Client: The target is a bacterial YcfA-like protein: MPNIYSSKEIILVLEKCGFKFVSQKGSHGKYKDLDENTAIVPMNKKEIPEGTLRSILKQANISLKNFKINL

The starting nanobody, numbered sequentially along its chain: QVQLVETGGGLVQAGGSLRLSCAASGSTDIIISMGWFRQAPGKEREFVATIRVGGGTTYYADSVKGRFTISRDNGKNMVYLQMHSLKPEDTAIYYCAASPIYARGDPSKYDYWGQGTQVTVSS

Modelled complex:
């Protein structure tokens, strides 16, 4: 099956890794952790493109491997 | 998965200093938190210090604040515990631990553990 992930799944992993919701601008939510890493997430999406996922994980300093084990 | 190996334990006089090292190997890119716990004979495992891998935010048990410093080498999968002003009460086996999530002093949140290194502080 294709590995396509939702906004909800991405947010769940961000929260497990210490990120909290800060604000929303339009369709995008801003998340920050205690180290001031910031991730910008398209909100309320059932399908997030792989390139967007990789960008979010890079912003958050979370590996894809970590993301998959925390789902 | 992740393997952790502690080094640097030993015998030291009260008031002395010691530096513990923890080397992580394997799937280390999954690690979000690393920390130190300790266990004295007849006691439960107790939290000492933790550090976030990404940005280095630290958290310490009250009993070691001001005396112990946890740190990390960004270019290497190494975590250190620098211990100063050691007391006989610090005598324990010290364990390195790692977690794929944000974990502070809760040992149940740490999935990976080293075998431990003995620290003995004599009066």
């Amino acid at each position: 099956m294709p590995n396509i992930y939702s906004s909800k799944e991405i947010i769940l992993v961000l929260e497990k890794c210490g990120f909290k919701f800060v604000s929303q601008k339009g369709s995008h939510g801003k998340y920050k952790d205690l180290d001031e890493n910031t991730a910008i997430v398209p909100m309320n999406k059932k399908e997030i493109p792989e390139g967007t996922l990789r960008s979010i994980l890079k912003q958050a300093n979370i590996s894809l491997k970590n993301f998959k084990i925390n789902l | 998965q992740v393997q952790l190996v502690e080094t640097g334990g030993g015998l030291v006089q009260a008031g002395g200093s010691l530096r513990l090292s923890c080397a992580a190997s394997g799937s280390t890119d999954i690690i979000i938190s690393m920390g130190w716990f300790r266990q004295a004979p007849g006691k439960e495992r107790e939290f000492v210090a933790t550090i976030r891998v990404g940005g280095g935010t630290t958290y310490y048990a009250d009993s070691v604040k001001g005396r112990f410093t946890i740190s990390r080498d960004n270019g290497k999968n190494m975590v250190y515990l620098q211990m100063h002003s050691l007391k006989p009460e610090d005598t324990a086996i010290y364990y390195c631990a790692a977690s794929p999530i944000y974990a502070r002093g809760d040992p149940s949140k740490y999935d990976y553990w080293g075998q431990g290194t003995q620290v003995t502080v004599s009066s």

Consultant: Every structure and change in binding discussed here is predicted, not measured.

Client: Binder I101, in CDR3, packs against target K16. In the computational model, does I101E tighten or loosen the complex?

Consultant: It loosens the modelled complex greatly, leaving no reliable pose. Glutamate might seem a natural partner for lysine, but this spot probably needs nonpolar contact instead.

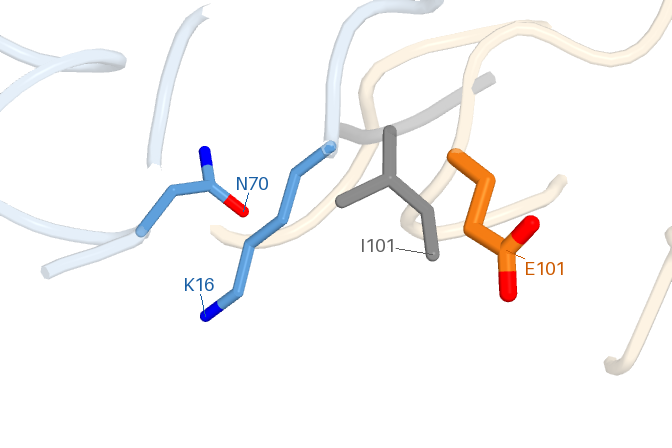
I101E beside target K16 and N70, with the old side chain gray, the new one orange and target residues blue. Here and below, any dashes link polar atoms that lie close in one sampled model; some don't hold up in repeat predictions, and the text doesn't count them.

Client: In CDR2, G55 hydrogen-bonds through its backbone to target D35, which G56 only grazes. Does binding survive G55I with G56V intact?

Consultant: No, predicted binding weakens sharply. I55 rests against D35 without the hydrogen bond, and V56 makes no lasting contact. Binder T57 shifts its packing from target L34 to D35, and binder D29 from target S63 to K65. Branched side chains may distort the loop, though this mutant cannot separate their effects.

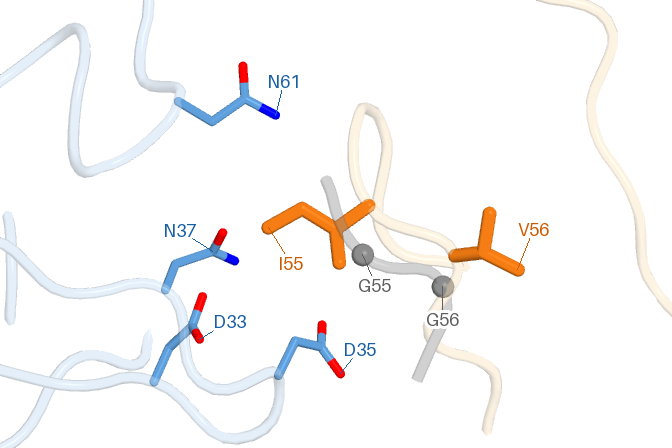
G55I and G56V with target D33, D35, N37 and N61.

Client: S27 in CDR1 touches target K65. Y102 in CDR3 hydrogen-bonds backbone to backbone with target K16 and packs against C17, G18 and L34. What happens to affinity with S27L and Y102R?

Consultant: Predicted affinity falls steeply, and no dependable pose emerges. Trading an aromatic ring for a flexible, charged chain could spoil that largely nonpolar contact, but S27L may also contribute.

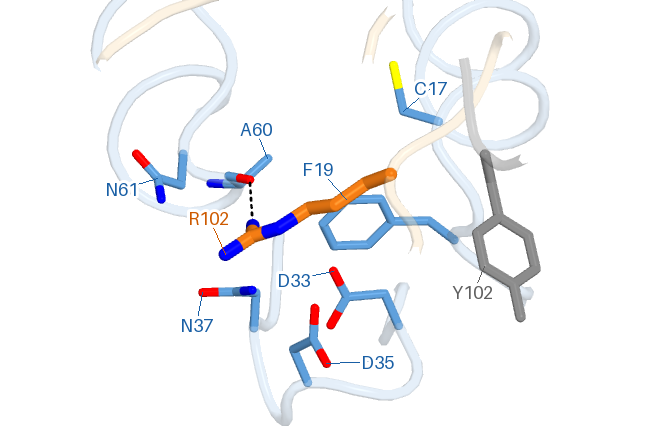
Y102R amid target C17, F19, D33, D35 and N61.

Client: G54 in CDR2 just brushes target D35 and N61. What is the expected binding outcome of G54Y?

Consultant: Probably much diminished binding. The binder's placement becomes uncertain, perhaps because a long, rigid aromatic side chain fits poorly here.

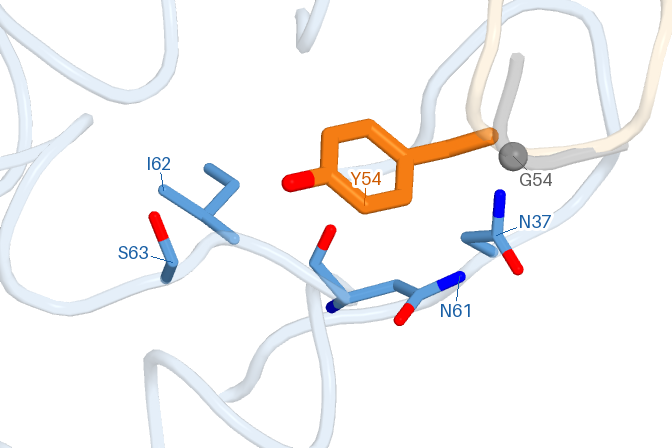
G54Y near target N37, N61, I62 and S63.

Client: P100 in CDR3 lies against target I69, and its backbone hydrogen-bonds to N66 and N70. Real talk, is P100K bad news for binding?

Consultant: Yes, predicted binding suffers badly. K100 keeps those contacts and binder I32 gains packing on target N66, but the bond from binder G55 to target D35 disappears. That hardly explains so large a drop; a charge beside nonpolar I69 may be costly.

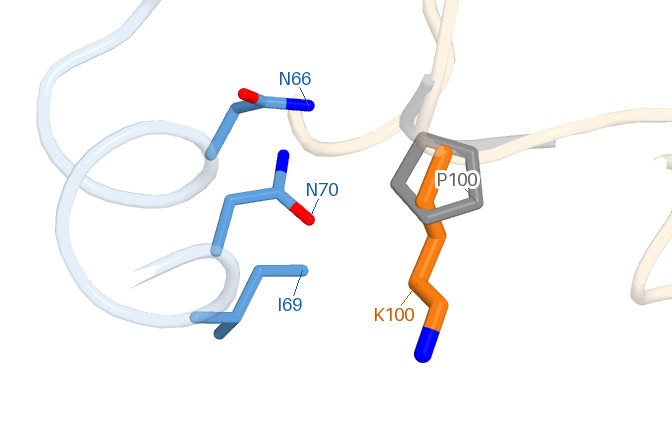
P100K with target N66, I69 and N70.

Client: Take G55, with its backbone bond to target D35. Would the G55P mutant be a stronger or a weaker candidate?

Consultant: Far weaker, it seems from the prediction, with no trustworthy pose. Proline restricts the backbone and lacks an amide hydrogen, so it probably cannot reproduce glycine's geometry.

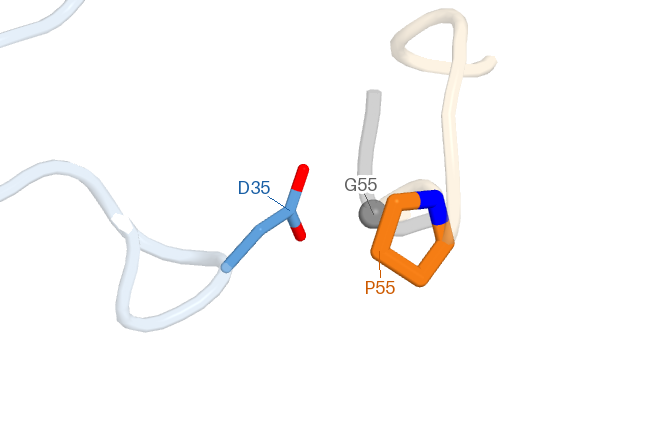
G55P next to target D35.

Client: In the model, does G55N, at that same contact with target D35, tighten or loosen the complex?

Consultant: It loosens the modelled complex severely, again without a settled pose. Asparagine often substitutes for glycine in turns, so this suggests that a side chain itself is unwelcome here.

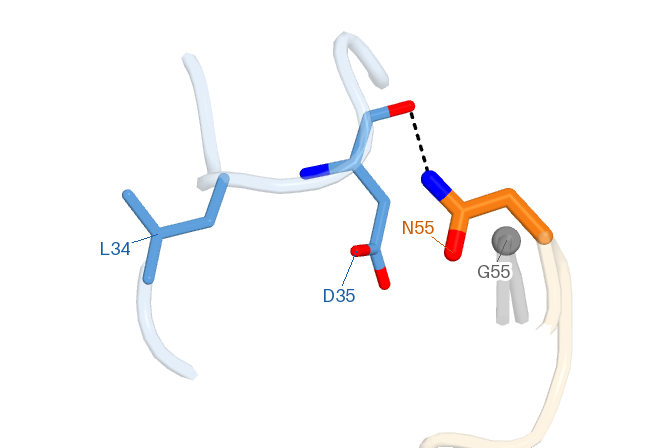
G55N near target L34 and D35.

Client: Does binding survive I101L intact, given the isoleucine's packing against target K16?

Consultant: No, it is predicted to weaken greatly. L101 still touches K16, and binder I32 adds contact with target N66, so the contacts don't explain the loss. Since glutamate also fares poorly, isoleucine's particular shape may matter as well as its nonpolar character.

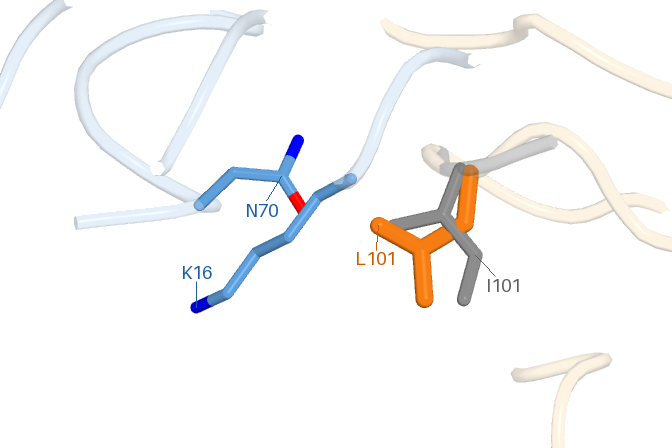
I101L with target K16 and N70.

Client: G56 has only glancing contact with target D35. What happens to affinity when G56A is introduced?

Consultant: Predicted affinity rises, and this mutant becomes the parent sequence. The backbone hydrogen bond to D35 passes from G55 to A56. A small methyl group may steady the loop in a shape that suits the aspartate.

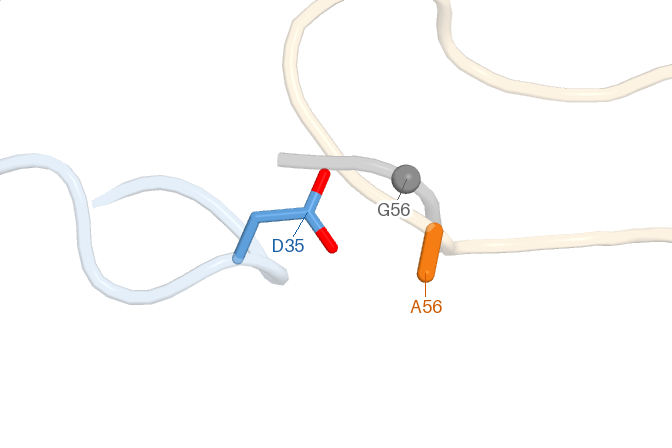
G56A beside target D35.

Client: G55 now only skims target D35. Its CDR2 neighbor T57 packs against target L34 and hydrogen-bonds to D35 through both backbone and side chain. What is the expected outcome of G55S with T57V?

Consultant: Probably greatly diminished binding. S55 touches and hydrogen-bonds to D35, while V57 keeps the L34 packing but loses the bonds to D35. Valine resembles threonine without the hydroxyl, a plausible cost, but replacing G55 could be just as responsible.

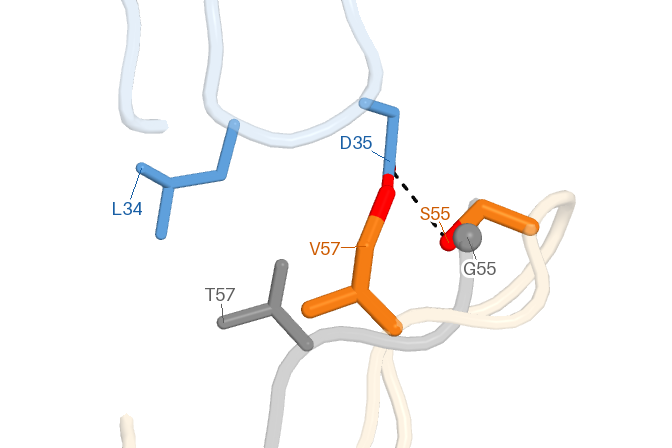
G55S and T57V with target L34 and D35.

Client: R52 in CDR2 forms salt bridges with target D33 and D35, packs against D33 and hydrogen-bonds to the C17 backbone. Real talk, is R52Q bad news?

Consultant: Yes, predicted binding suffers heavily, and no convincing pose remains. Shorter, neutral glutamine cannot form salt bridges, so this acidic patch probably needs arginine's charge and reach.

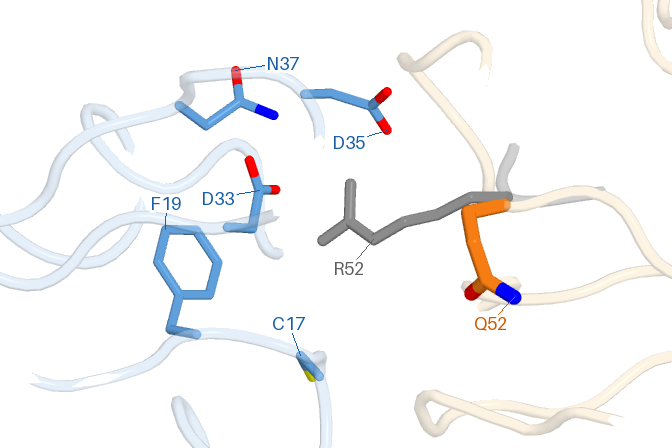
R52Q, laid onto the parent sequence's pose, with target C17, D33 and D35.

Client: I32 in CDR1 rests on target C17. Would the I32D mutant be a stronger or a weaker candidate?

Consultant: Much weaker, it seems, and the prediction cannot place it with confidence. Aspartate likely removes nonpolar packing and puts a charge where it is hard to keep hydrated.

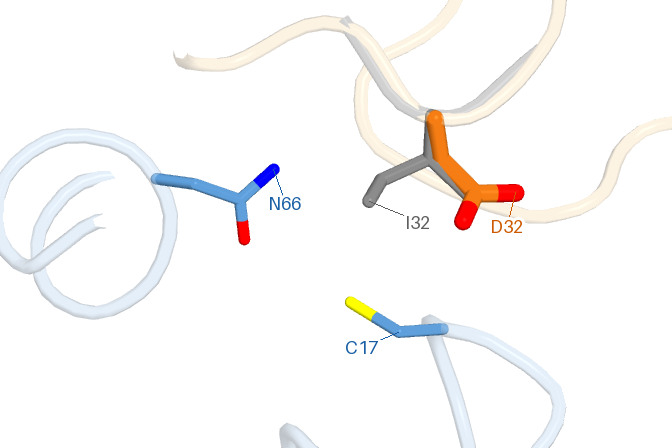
I32D, laid onto the parent sequence's pose, with target C17 and N66.

Client: I30 in CDR1 packs against target K65, N66 and I69, with a backbone hydrogen bond to N66. In the model, does I30V tighten or loosen the complex?

Consultant: Neither; the modelled complex is about as tight as before. V30 retains all those contacts, so isoleucine's extra carbon appears dispensable. The parent sequence keeps I30.

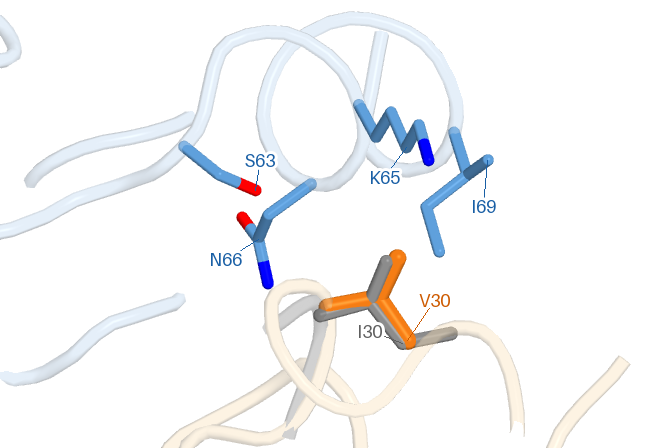
I30V with target S63, K65, N66 and I69.

Client: Does binding survive G55I alone, now that G55 has only slight contact with target D35?

Consultant: No, predicted binding weakens drastically. I55 packs against D35, but binder T57 loses its backbone bond to D35 and its packing on target L34. Glycine probably preserves the loop shape that positions its neighbors. G55I could thus account for the earlier loss alongside G56V.

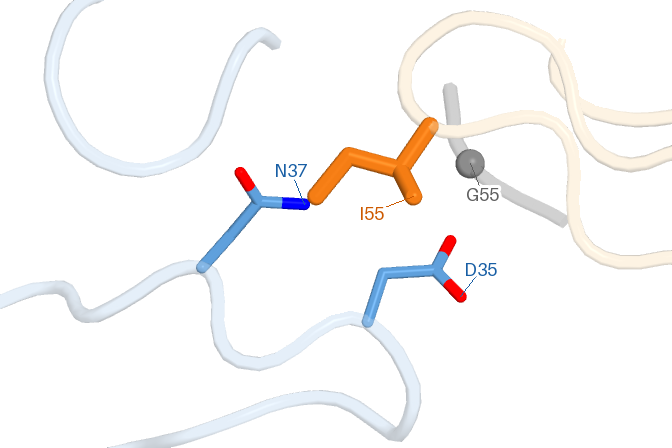
G55I beside target D35 and N37.

Client: I31 in CDR1 has no persistent target contact, while P100 touches target I69 and bonds through its backbone to N66 and N70. What happens to affinity with I31L and P100V?

Consultant: Predicted affinity rises, and both replacements enter the parent sequence. L31 still makes no stable contact, and V100 keeps the backbone bonds but loses the I69 packing. Binder I32 gains contact with target N66, but it also does so in the P100K and I101L mutants, so that is a poor explanation. Compact, uncharged valine may suit this site better than lysine, though neither replacement can take the credit alone.

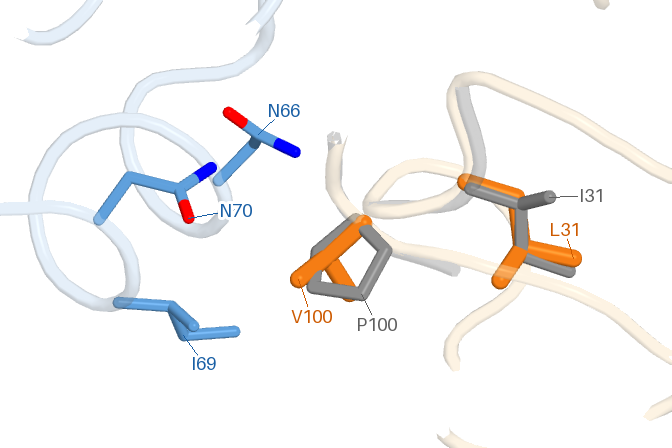
P100V and I31L, with target N66, I69 and N70.

Client: G54 now lightly brushes target N61. What is the expected binding outcome of G54I?

Consultant: Probably improved binding, and this mutant becomes the parent sequence. I54 packs against N61, and its backbone hydrogen-bonds to target N37. Isoleucine may fill a space that tyrosine fits poorly, although tyrosine is modelled only in the starting sequence.

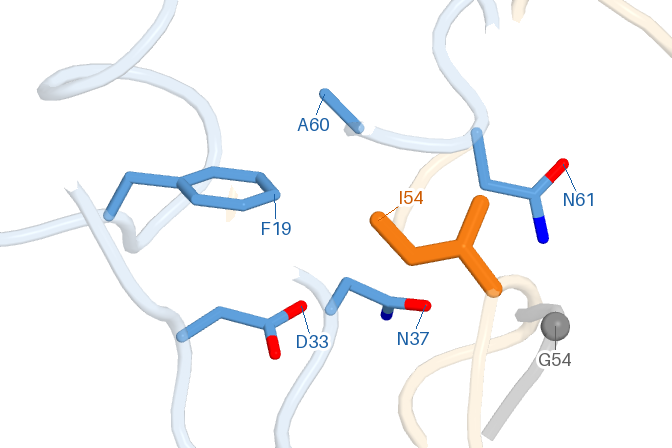
G54I among target F19, D33, N37, A60 and N61.

Client: Which design is best overall?

Consultant: The one carrying I31L, G54I, G56A and P100V. It has a confidently modelled interface and is predicted to bind far better than the starting nanobody.

Its sequence is: QVQLVETGGGLVQAGGSLRLSCAASGSTDILISMGWFRQAPGKEREFVATIRVIGATTYYADSVKGRFTISRDNGKNMVYLQMHSLKPEDTAIYYCAASVIYARGDPSKYDYWGQGTQVTVSS

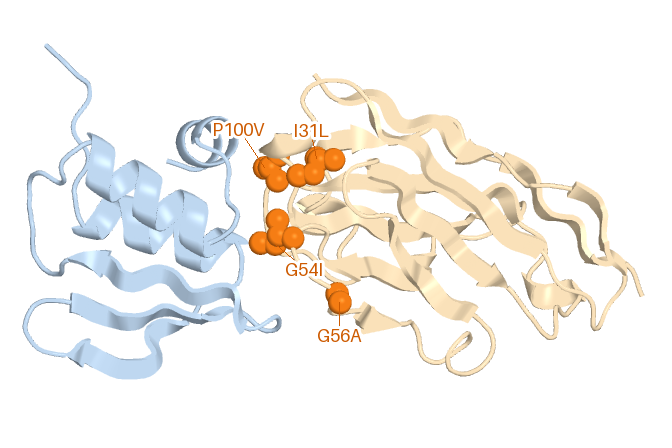
The final complex, with the target pale blue, the binder pale orange and side chains that differ from the start as orange spheres.

Client: What does this target want from a binder?

Consultant: Around the target's acidic D33 and D35, the predictions favor positively charged R52 and a CDR2 loop shaped for hydrogen bonding. That means glycine at binder position 55, small alanine at 56, and probably threonine at 57, which also covers target L34. Isoleucine at 54 extends the interface to target N37 and N61.

Around target K16 and C17, they favor nonpolar packing from binder I32 and I101, and probably the aromatic ring of Y102. Along target S63 to N70, binder positions 29, 30 and 100 supply backbone hydrogen bonds. Isoleucine or valine serves at 30, and valine at 100 is favored in combination with L31.

The predictions argue against charges at binder positions 32, 100 and 101, glutamine at 52, tyrosine at 54 and replacing G55. Even leucine at 101 is disfavored, so preserving a contact does not guarantee that predicted binding is preserved.